# A minibinder against an LTD domain-containing protein

The binder covered a patch of an LTD domain-containing protein where strands carrying tyrosine and glutamate side chains met a loop of proline, serine and glycine flanked by basic residues. The 77-residue starting design reached this surface with its first helix and the loop that followed it. All structures and binding outcomes described here were predicted computationally, and none was measured in an experiment.

Target sequence: MRIRLAATTAAAAGTLIALTAVPAQAAEYTSALKIRGVQYDAPGSDSNNCATGNTDEEYLTIKNYSSTKTVNLKGYAVEDAAGNYYEFPANHYLQPGDYVKLRGGHGTDSDAKNVAYRDNCNFMWNNDKDTIYVYKPSGSRADVHSYTKSGSDPDRNGYIKFHS

Starting binder sequence: QKLSGYDSPEGKKLRRNFFRDFPELNGLDLFDDDTPESIRSKLSQISTEILEKMAEFFREKNPEIYRLIMEELERRR

Structure prediction before any mutation:
């Protein structure tokens, strides 16, 4: 080994013969994606029918908070407290500082506009309270936020911002 | 190579449920690489107490991961 030991040396540990001998631990990172905000109650008809409702005006924004690294959205997933689930199915490269808008209802996904649709005419984000989960492809959580209408939206405009 | 079933809906749900039950491991990136070698390396960073709870979680849900945990526990004896 040249060491071995230190097992390798983990620089933070600094021992053993080599100084260097402990293999570098894989870095433990939180994801750069975080929930920016949610339009949980959009103006208009609250019908679970895309032809007469406003499901596509309900949306979640997820931002890439890295200053340097692009994030591929493929395999990231979104879930609510009730277990409703959406997974980004295809490559979508979200640039540093950009956010994707994940809308309800039907529409045409656009990487250039950073828009995706759940293709589901049911409202996902509860108008009274909910919890929003964003998962990495590995299953670990990229971000989690809970809200209540009364505590989180004092202006009652149907939108809550979690991060700048 | 890859763990069996990693990309299946059931495997994905199992990993999400795991991090629900072990939120303290969320930042370790235990399953970011789906190979047994990567998982072993990260298991070495987890306390014996938590590994014993993880073994119980996986015992009937994923024999491959259960075996990796038990190997690490045995190595510590």
């Amino acid at each position: 080994m040249r060491i071995r030991l230190a097992a390798t040396t983990a620089a933070a540990a600094g021992t053993l013969i080599a100084l260097t001998a402990v293999p570098a631990q894989a870095a433990e990172y939180t994801s750069a994606l975080k929930i920016r905000g949610v339009q949980y109650d959009a103006p208009g008809s609250d019908s679970n029918n895309c032809a007469t409702g406003n499901t596509d005006e309900e949306y979640l924004t997820i931002k890439n908070y890295s200053s340097t690294k692009t994030v591929n959205l493929k395999g990231y997933a979104v879930e609510d407290a009730a277990g409703n689930y959406y997974e980004f199915p295809a490559n979508h490269y979200l640039q540093p500082g950009d956010y994707v808008k994940l809308r309800g209802g039907h529409g045409t996904d656009s990487d250039a506009k950073n828009v995706a649709y759940r293709d589901n005419c049911n409202f996902m984000w509860n108008n009274d309270k909910d919890t929003i989960y964003v998962y990495k492809p590995s299953g670990s959580r990229a971000d989690v936020h809970s809200y209540t209408k009364s505590g989180s939206d004092p202006d009652r405009n149907g939108y809550i911002k979690f991060h700048s | 190579q890859k763990l069996s079933g990693y990309d299946s809906p059931e495997g994905k749900k199992l990993r999400r449920n795991f991090f629900r039950d072990f939120p303290e491991l969320n930042g370790l990136d235990l399953f970011d690489d789906d190979t047994p070698e990567s998982i072993r390396s990260k298991l070495s960073q987890i306390s014996t107490e938590i590994l014993e709870k993880m073994a119980e979680f996986f015992r009937e849900k994923n024999p491959e991961i259960y075996r990796l945990i038990m190997e690490e526990l045995e190595r510590r004896r």

At the start, binder Lys12 formed a salt bridge with target Glu87, and binder Arg15 hydrogen-bonded to the backbone of target Pro137 and Ser138. Binder Arg16, Phe19, Asn26, Asp29 and Asp32 completed the interface. Each mutant carried one replacement in the binder and was compared with the current lead, which at first was the starting design.

## Arg16→Ala

By the model's reckoning, the Arg16→Ala mutant was a far weaker binder than the current lead. From the first helix, Arg16 had hydrogen-bonded to target Tyr85 and lain against both that ring and target Tyr135. With alanine, the binder could not be placed reliably on the target. A methyl group offers neither the reach nor the hydrogen-bond donors of arginine, which probably accounted for the loss.

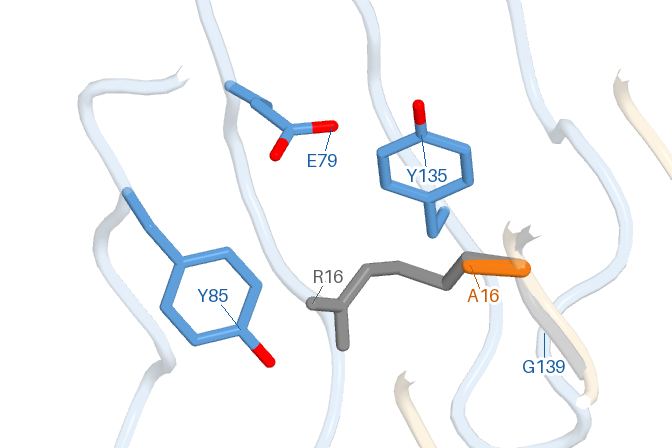
Arg16→Ala laid onto the earlier pose, with the old side chain in gray, the new one in orange, and target Glu79, Tyr85, Tyr135 and Gly139 in blue. Dashes in these pictures mark polar contacts in a single prediction; the text goes by what most predictions agree on, which may be fewer bonds.

## Phe19→Gln

The Phe19→Gln replacement made the binder's predicted hold on the target much looser. Phe19, also in the first helix, had rested on target Gly139 and Ser140, and the mutant had no dependable bound position. Small residues leave a loop's backbone exposed to a flat ring, and flexible, polar glutamine was probably a poor substitute on such a surface.

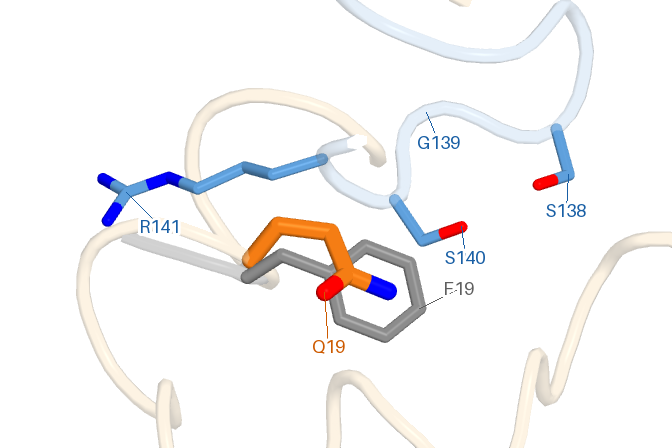
Phe19→Gln laid onto the earlier pose, beside target Ser138, Gly139, Ser140 and Arg141.

## Asp29→Gly

When the binder took on Asp29→Gly, its modelled engagement with the target was enhanced, and this mutant became the current lead. Asp29, in the binder's loop, had formed a salt bridge with target Lys136. Glycine made no lasting contact, and the binder settled into a different position. The contacts did not explain the gain, although glycine's backbone freedom may have let the loop sit more comfortably.

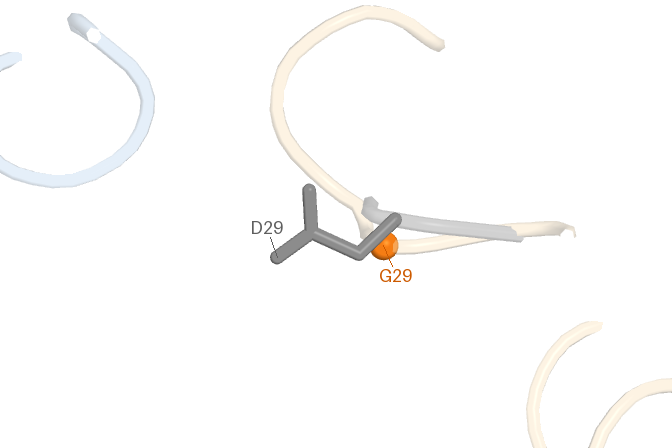
Asp29→Gly, with the old binder laid onto the new pose and no target residue near enough to draw.

## Tyr6→Leu

With Tyr6→Leu in place, the binder was predicted to underperform the current lead. Tyr6, in a loop near the binder's N-terminus, had only grazed target Pro137 and Ser138. Leucine kept no consistent contact, and the binder moved. The longer aromatic side chain may have helped support the edge of the interface.

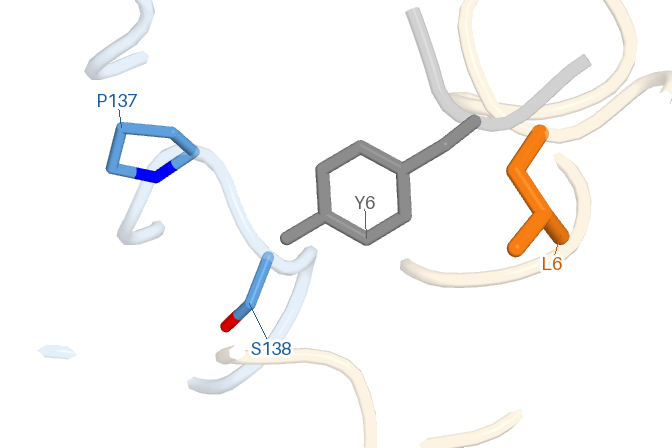
Tyr6→Leu near target Pro137 and Ser138.

## Phe31→Leu

The model rated the Phe31→Leu mutant a much weaker binder than the current lead. Both side chains at this loop position just brushed target Ser138. As the pose changed, binder Arg16 gained a salt bridge with target Glu79 and binder Arg20 came to rest on target Tyr133. These added contacts did not account for the decline, and one possibility is that the phenyl ring helped shape the binder's own loop.

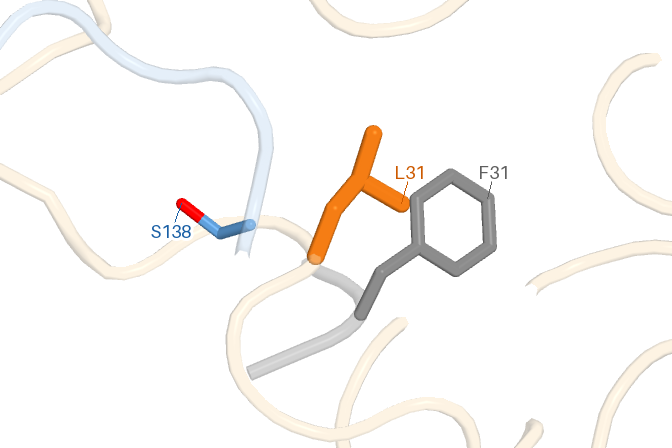
Phe31→Leu beside target Ser138.

## Phe31→Tyr

The computed effect of Phe31→Tyr was a far looser hold on the target. Tyrosine touched target Ser138 as lightly as phenylalanine had, but the binder sat differently. Keeping an aromatic ring was therefore not enough. Together with the leucine mutant, this suggested a position sensitive to both shape and polarity, though the target contacts gave no clear cause.

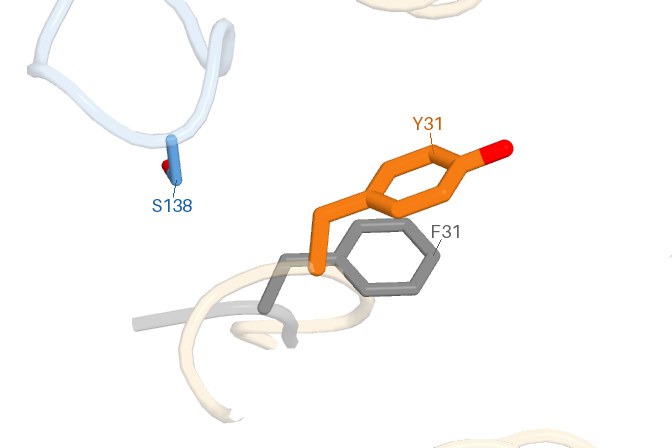
Phe31→Tyr beside target Ser138.

## Ser47→Tyr

Taking on Ser47→Tyr impaired the binder's expected engagement with the target. Ser47 lay in a binder loop without a stable partner on the target, whereas tyrosine leaned against target Ile3 in an altered pose. An aromatic ring is a reasonable neighbour for isoleucine, but reaching the target's N-terminal segment may have compromised the fit at the main patch.

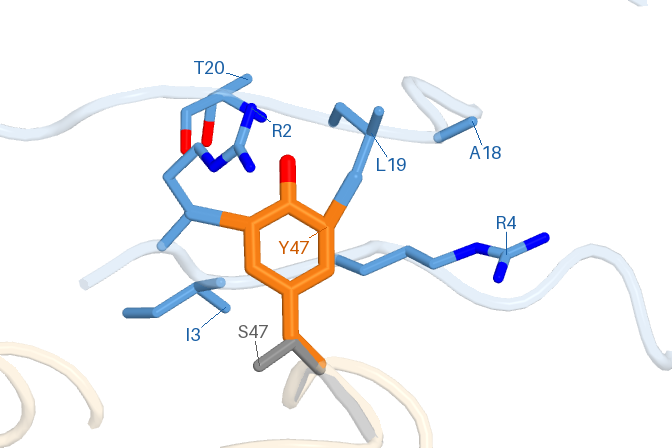
Ser47→Tyr, with the old binder laid onto the new pose, near target Arg2, Ile3, Arg4, Ala18, Leu19 and Thr20.

## Arg16→Trp

With Arg16→Trp in place, the binder fell far short of the current lead in the prediction. No trustworthy bound arrangement emerged to replace the one in which arginine met target Tyr85 and Tyr135. Since both alanine and tryptophan fared badly, size alone seemed not to be the issue. The two tyrosines probably favored a flexible chain ending in a positively charged hydrogen-bond donor.

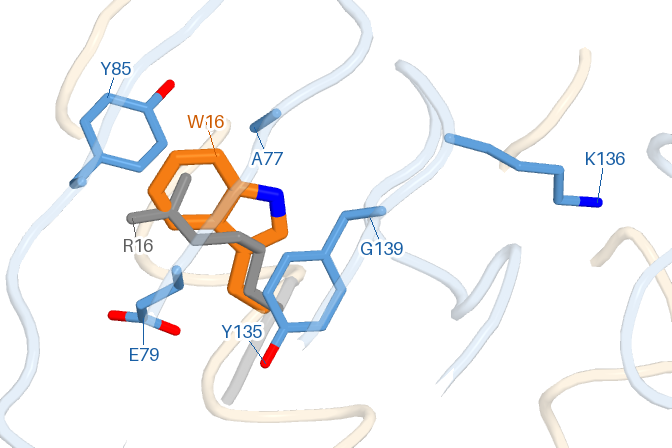
Arg16→Trp among target residues including Glu79, Tyr85, Tyr135 and Lys136.

## Gln45→Arg

The Gln45→Arg mutant was, by the model's estimate, a weaker binder than the current lead. Gln45, in the second helix, had made glancing contact with target Leu16 and Ile17. Arginine lay against target Leu5 instead, and the binder was repositioned. These target partners were all hydrophobic, so the added charge probably had little to gain from them.

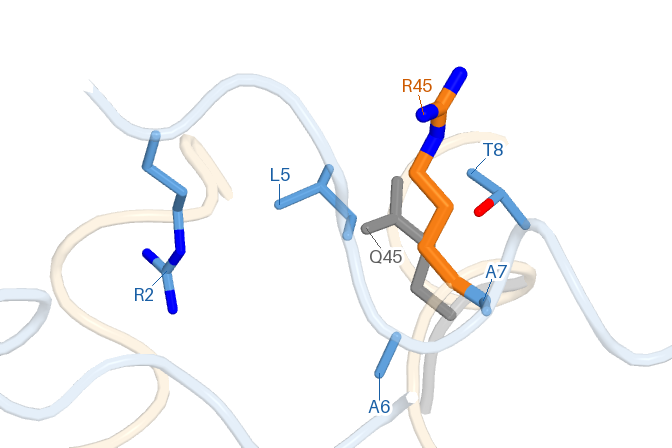
Gln45→Arg near target Arg2, Leu5, Ala6, Ala7 and Thr8.

## Asp34→Pro

The Asp34→Pro replacement tightened the binder's predicted hold, and it was carried forward with Gly29 in the current lead. Neither residue at this loop position made a persistent contact with the target, although the pose changed. Any benefit was presumably indirect. Proline restricts the backbone and may have steadied the loop just ahead of the second helix.

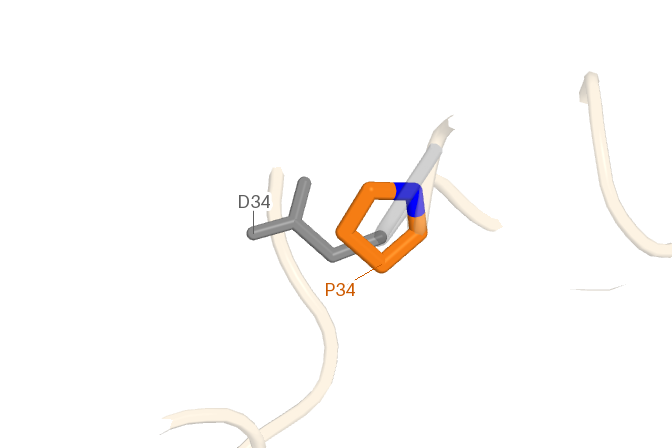
Asp34→Pro, with the old binder laid onto the new pose and no target residue within drawing range.

## Glu24→Arg

Once the binder took on Glu24→Arg, its modelled engagement was severely impaired. Glu24, in the loop after the first helix, had no regular target contact in the current lead. Arginine reached target Ala24 as the binder shifted. Reversing the charge may have disturbed the placement of the loop, a cost that contact with a small alanine would be unlikely to repay.

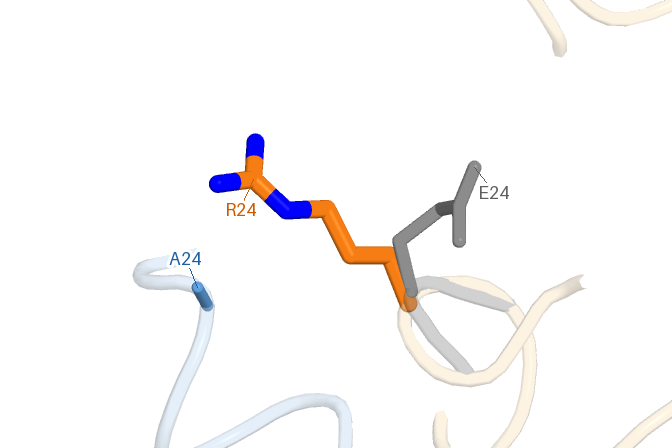
Binder Glu24→Arg beside target Ala24, with the old binder laid onto the new pose.

## Phe31→Tyr in the Pro34 background

With Phe31→Tyr placed in a current lead that now carried Pro34, the binder was predicted to underperform, though less severely than with the earlier Phe31→Tyr. This time tyrosine pressed against target Ser138, which phenylalanine had only skimmed. In the new pose, binder Arg16 gained a salt bridge with target Glu79, while binder Asp32 lost its salt bridge with target Lys136 and its hydrogen bond to target Ser138. Those losses may have contributed here, but the feature shared by all three mutants at position 31 was a displaced binder, consistent with a role for phenylalanine in positioning the loop.

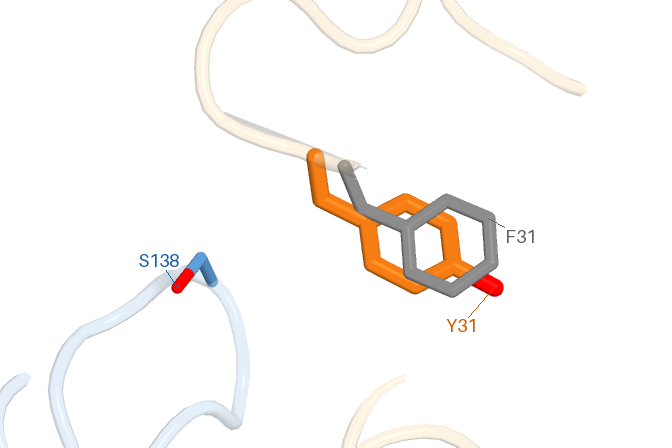
Phe31→Tyr next to target Ser138, with the old binder laid onto the new pose.

## Asp32→Leu

The model judged the Asp32→Leu mutant a far weaker binder than the current lead. From the binder's loop, Asp32 had paired with target Lys136 and hydrogen-bonded to target Ser138. The mutant yielded no convincing complex. Leucine branches much as aspartate does but can make neither interaction, which suggested that this spot needed a polar group.

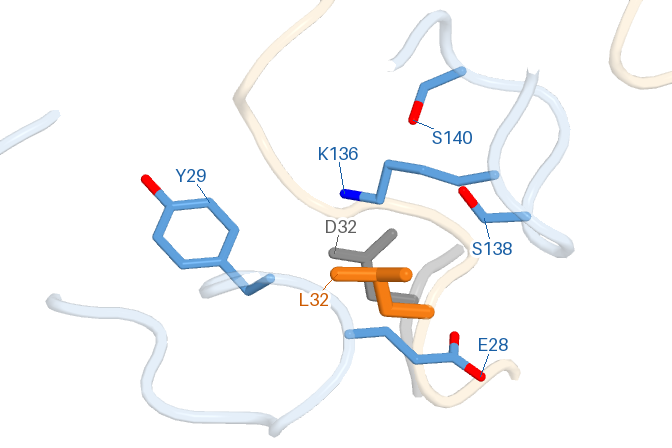
Asp32→Leu laid onto the earlier pose, with target Glu28, Tyr29, Lys136, Ser138 and Ser140.

## Phe19→Val

The Phe19→Val replacement loosened the binder's computed hold on the target. The ring's contact with target Gly139 and Ser140 gave way to a valine contact with target Arg141, and the binder moved. Valine is hydrophobic but short and branched. Like glutamine, it probably lacked the broad, flat face needed to cover this part of the target loop.

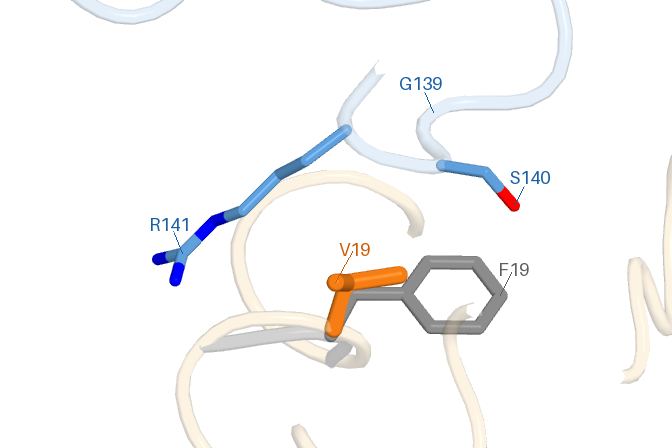
Phe19→Val near target Gly139, Ser140 and Arg141, with the old binder laid onto the new pose.

## Gly27→Asp

When the binder took on Gly27→Asp, its predicted engagement was enhanced, and Asp27 joined Gly29 and Pro34 in the current lead. Gly27, in the binder's loop, had scarcely reached target Tyr29. In an adjusted pose, aspartate lay against target Thr30 and hydrogen-bonded to it. A short carboxylate side chain suits a polar partner such as threonine, and this added anchor plausibly explained the gain. The improvement came even though binder Asp32 lost its salt bridge with target Lys136.

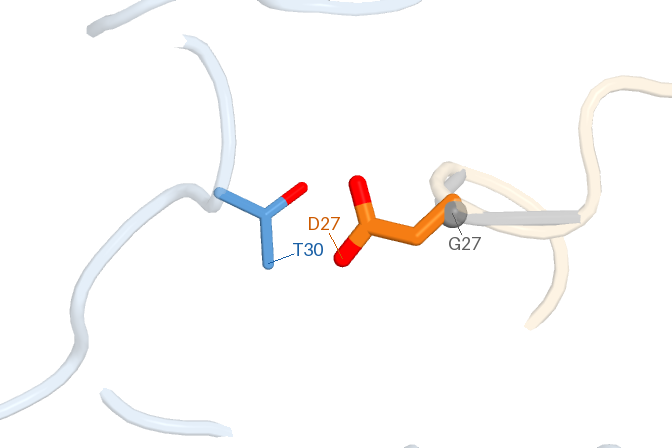
Gly27→Asp beside target Thr30, with the old binder laid onto the new pose.

## Pro36→Glu

With Pro36→Glu in place, the binder was predicted to roughly match the current lead, and the replacement was not kept. Neither side chain at this position in the second helix stayed in contact with the target. The pose changed, and binder Asp32 regained its salt bridge with target Lys136. Its return without a clear benefit suggested again that this bridge was not decisive.

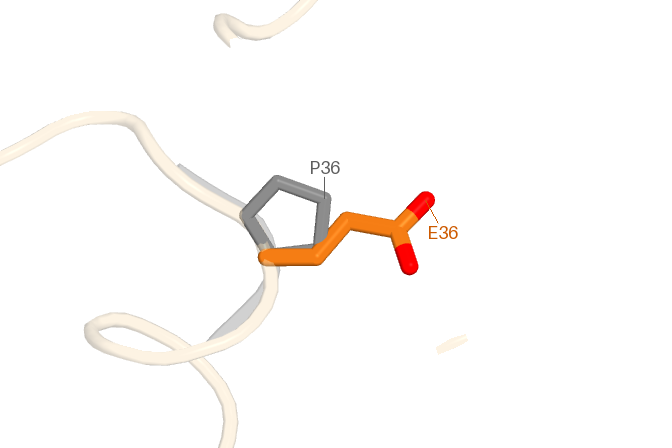
Pro36→Glu, with the old binder laid onto the new pose and no target residue close enough to show.

## Asp29→Gly + Asp34→Pro + Gly27→Asp

The best design in the series combined Asp29→Gly + Asp34→Pro + Gly27→Asp, all in the loop between the first two helices. It was predicted to bind far better than the starting design, and its interface was modelled with confidence.

Final binder sequence: QKLSGYDSPEGKKLRRNFFRDFPELNDLGLFDDPTPESIRSKLSQISTEILEKMAEFFREKNPEIYRLIMEELERRR

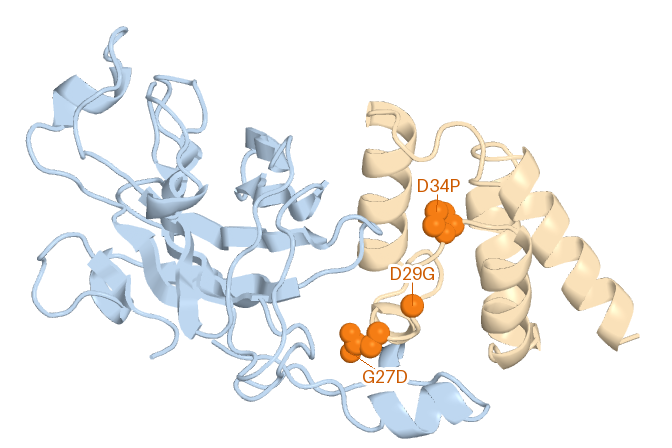
The whole final complex, with the target in pale blue, the binder in pale orange, and the replacements at binder positions 27, 29 and 34 as orange spheres.

## What the predictions favored

The predictions favored a first helix presenting three long basic side chains and a flat aromatic one. In the final design, binder Lys12 paired with target Glu87, binder Arg15 hydrogen-bonded to the backbone of target Pro137 and Ser138, binder Arg16 engaged target Tyr85 and Tyr135, and binder Phe19 covered target Gly139 and Ser140. Only Arg16 and Phe19 were varied among these, and neither tolerated the replacements tried.

In the following loop, the favored contacts came from polar side chains. Binder Asn26 lay on target Ser140 and Arg141 and hydrogen-bonded to the latter's backbone, while binder Asp27 and Asp32 hydrogen-bonded to target Thr30 and Ser138, respectively. Binder Glu24 rested on target Ala18 and Leu19. The model also preferred glycine at binder position 29, phenylalanine at 31 and proline at 34, possibly for their effects on the loop's shape.

The predictions argued against giving up binder Arg16 or the rings of Tyr6, Phe19 and Phe31, adding a hydroxyl to Phe31, putting leucine in place of Asp32, or reversing the charge of Glu24. Larger side chains at binder positions 45 and 47 reached the target's N-terminal segment but weakened predicted binding. Overall, the model favored a binder that kept arginine on the target's tyrosines, a ring on its glycine and serine, and short hydrogen-bonding side chains along its loops.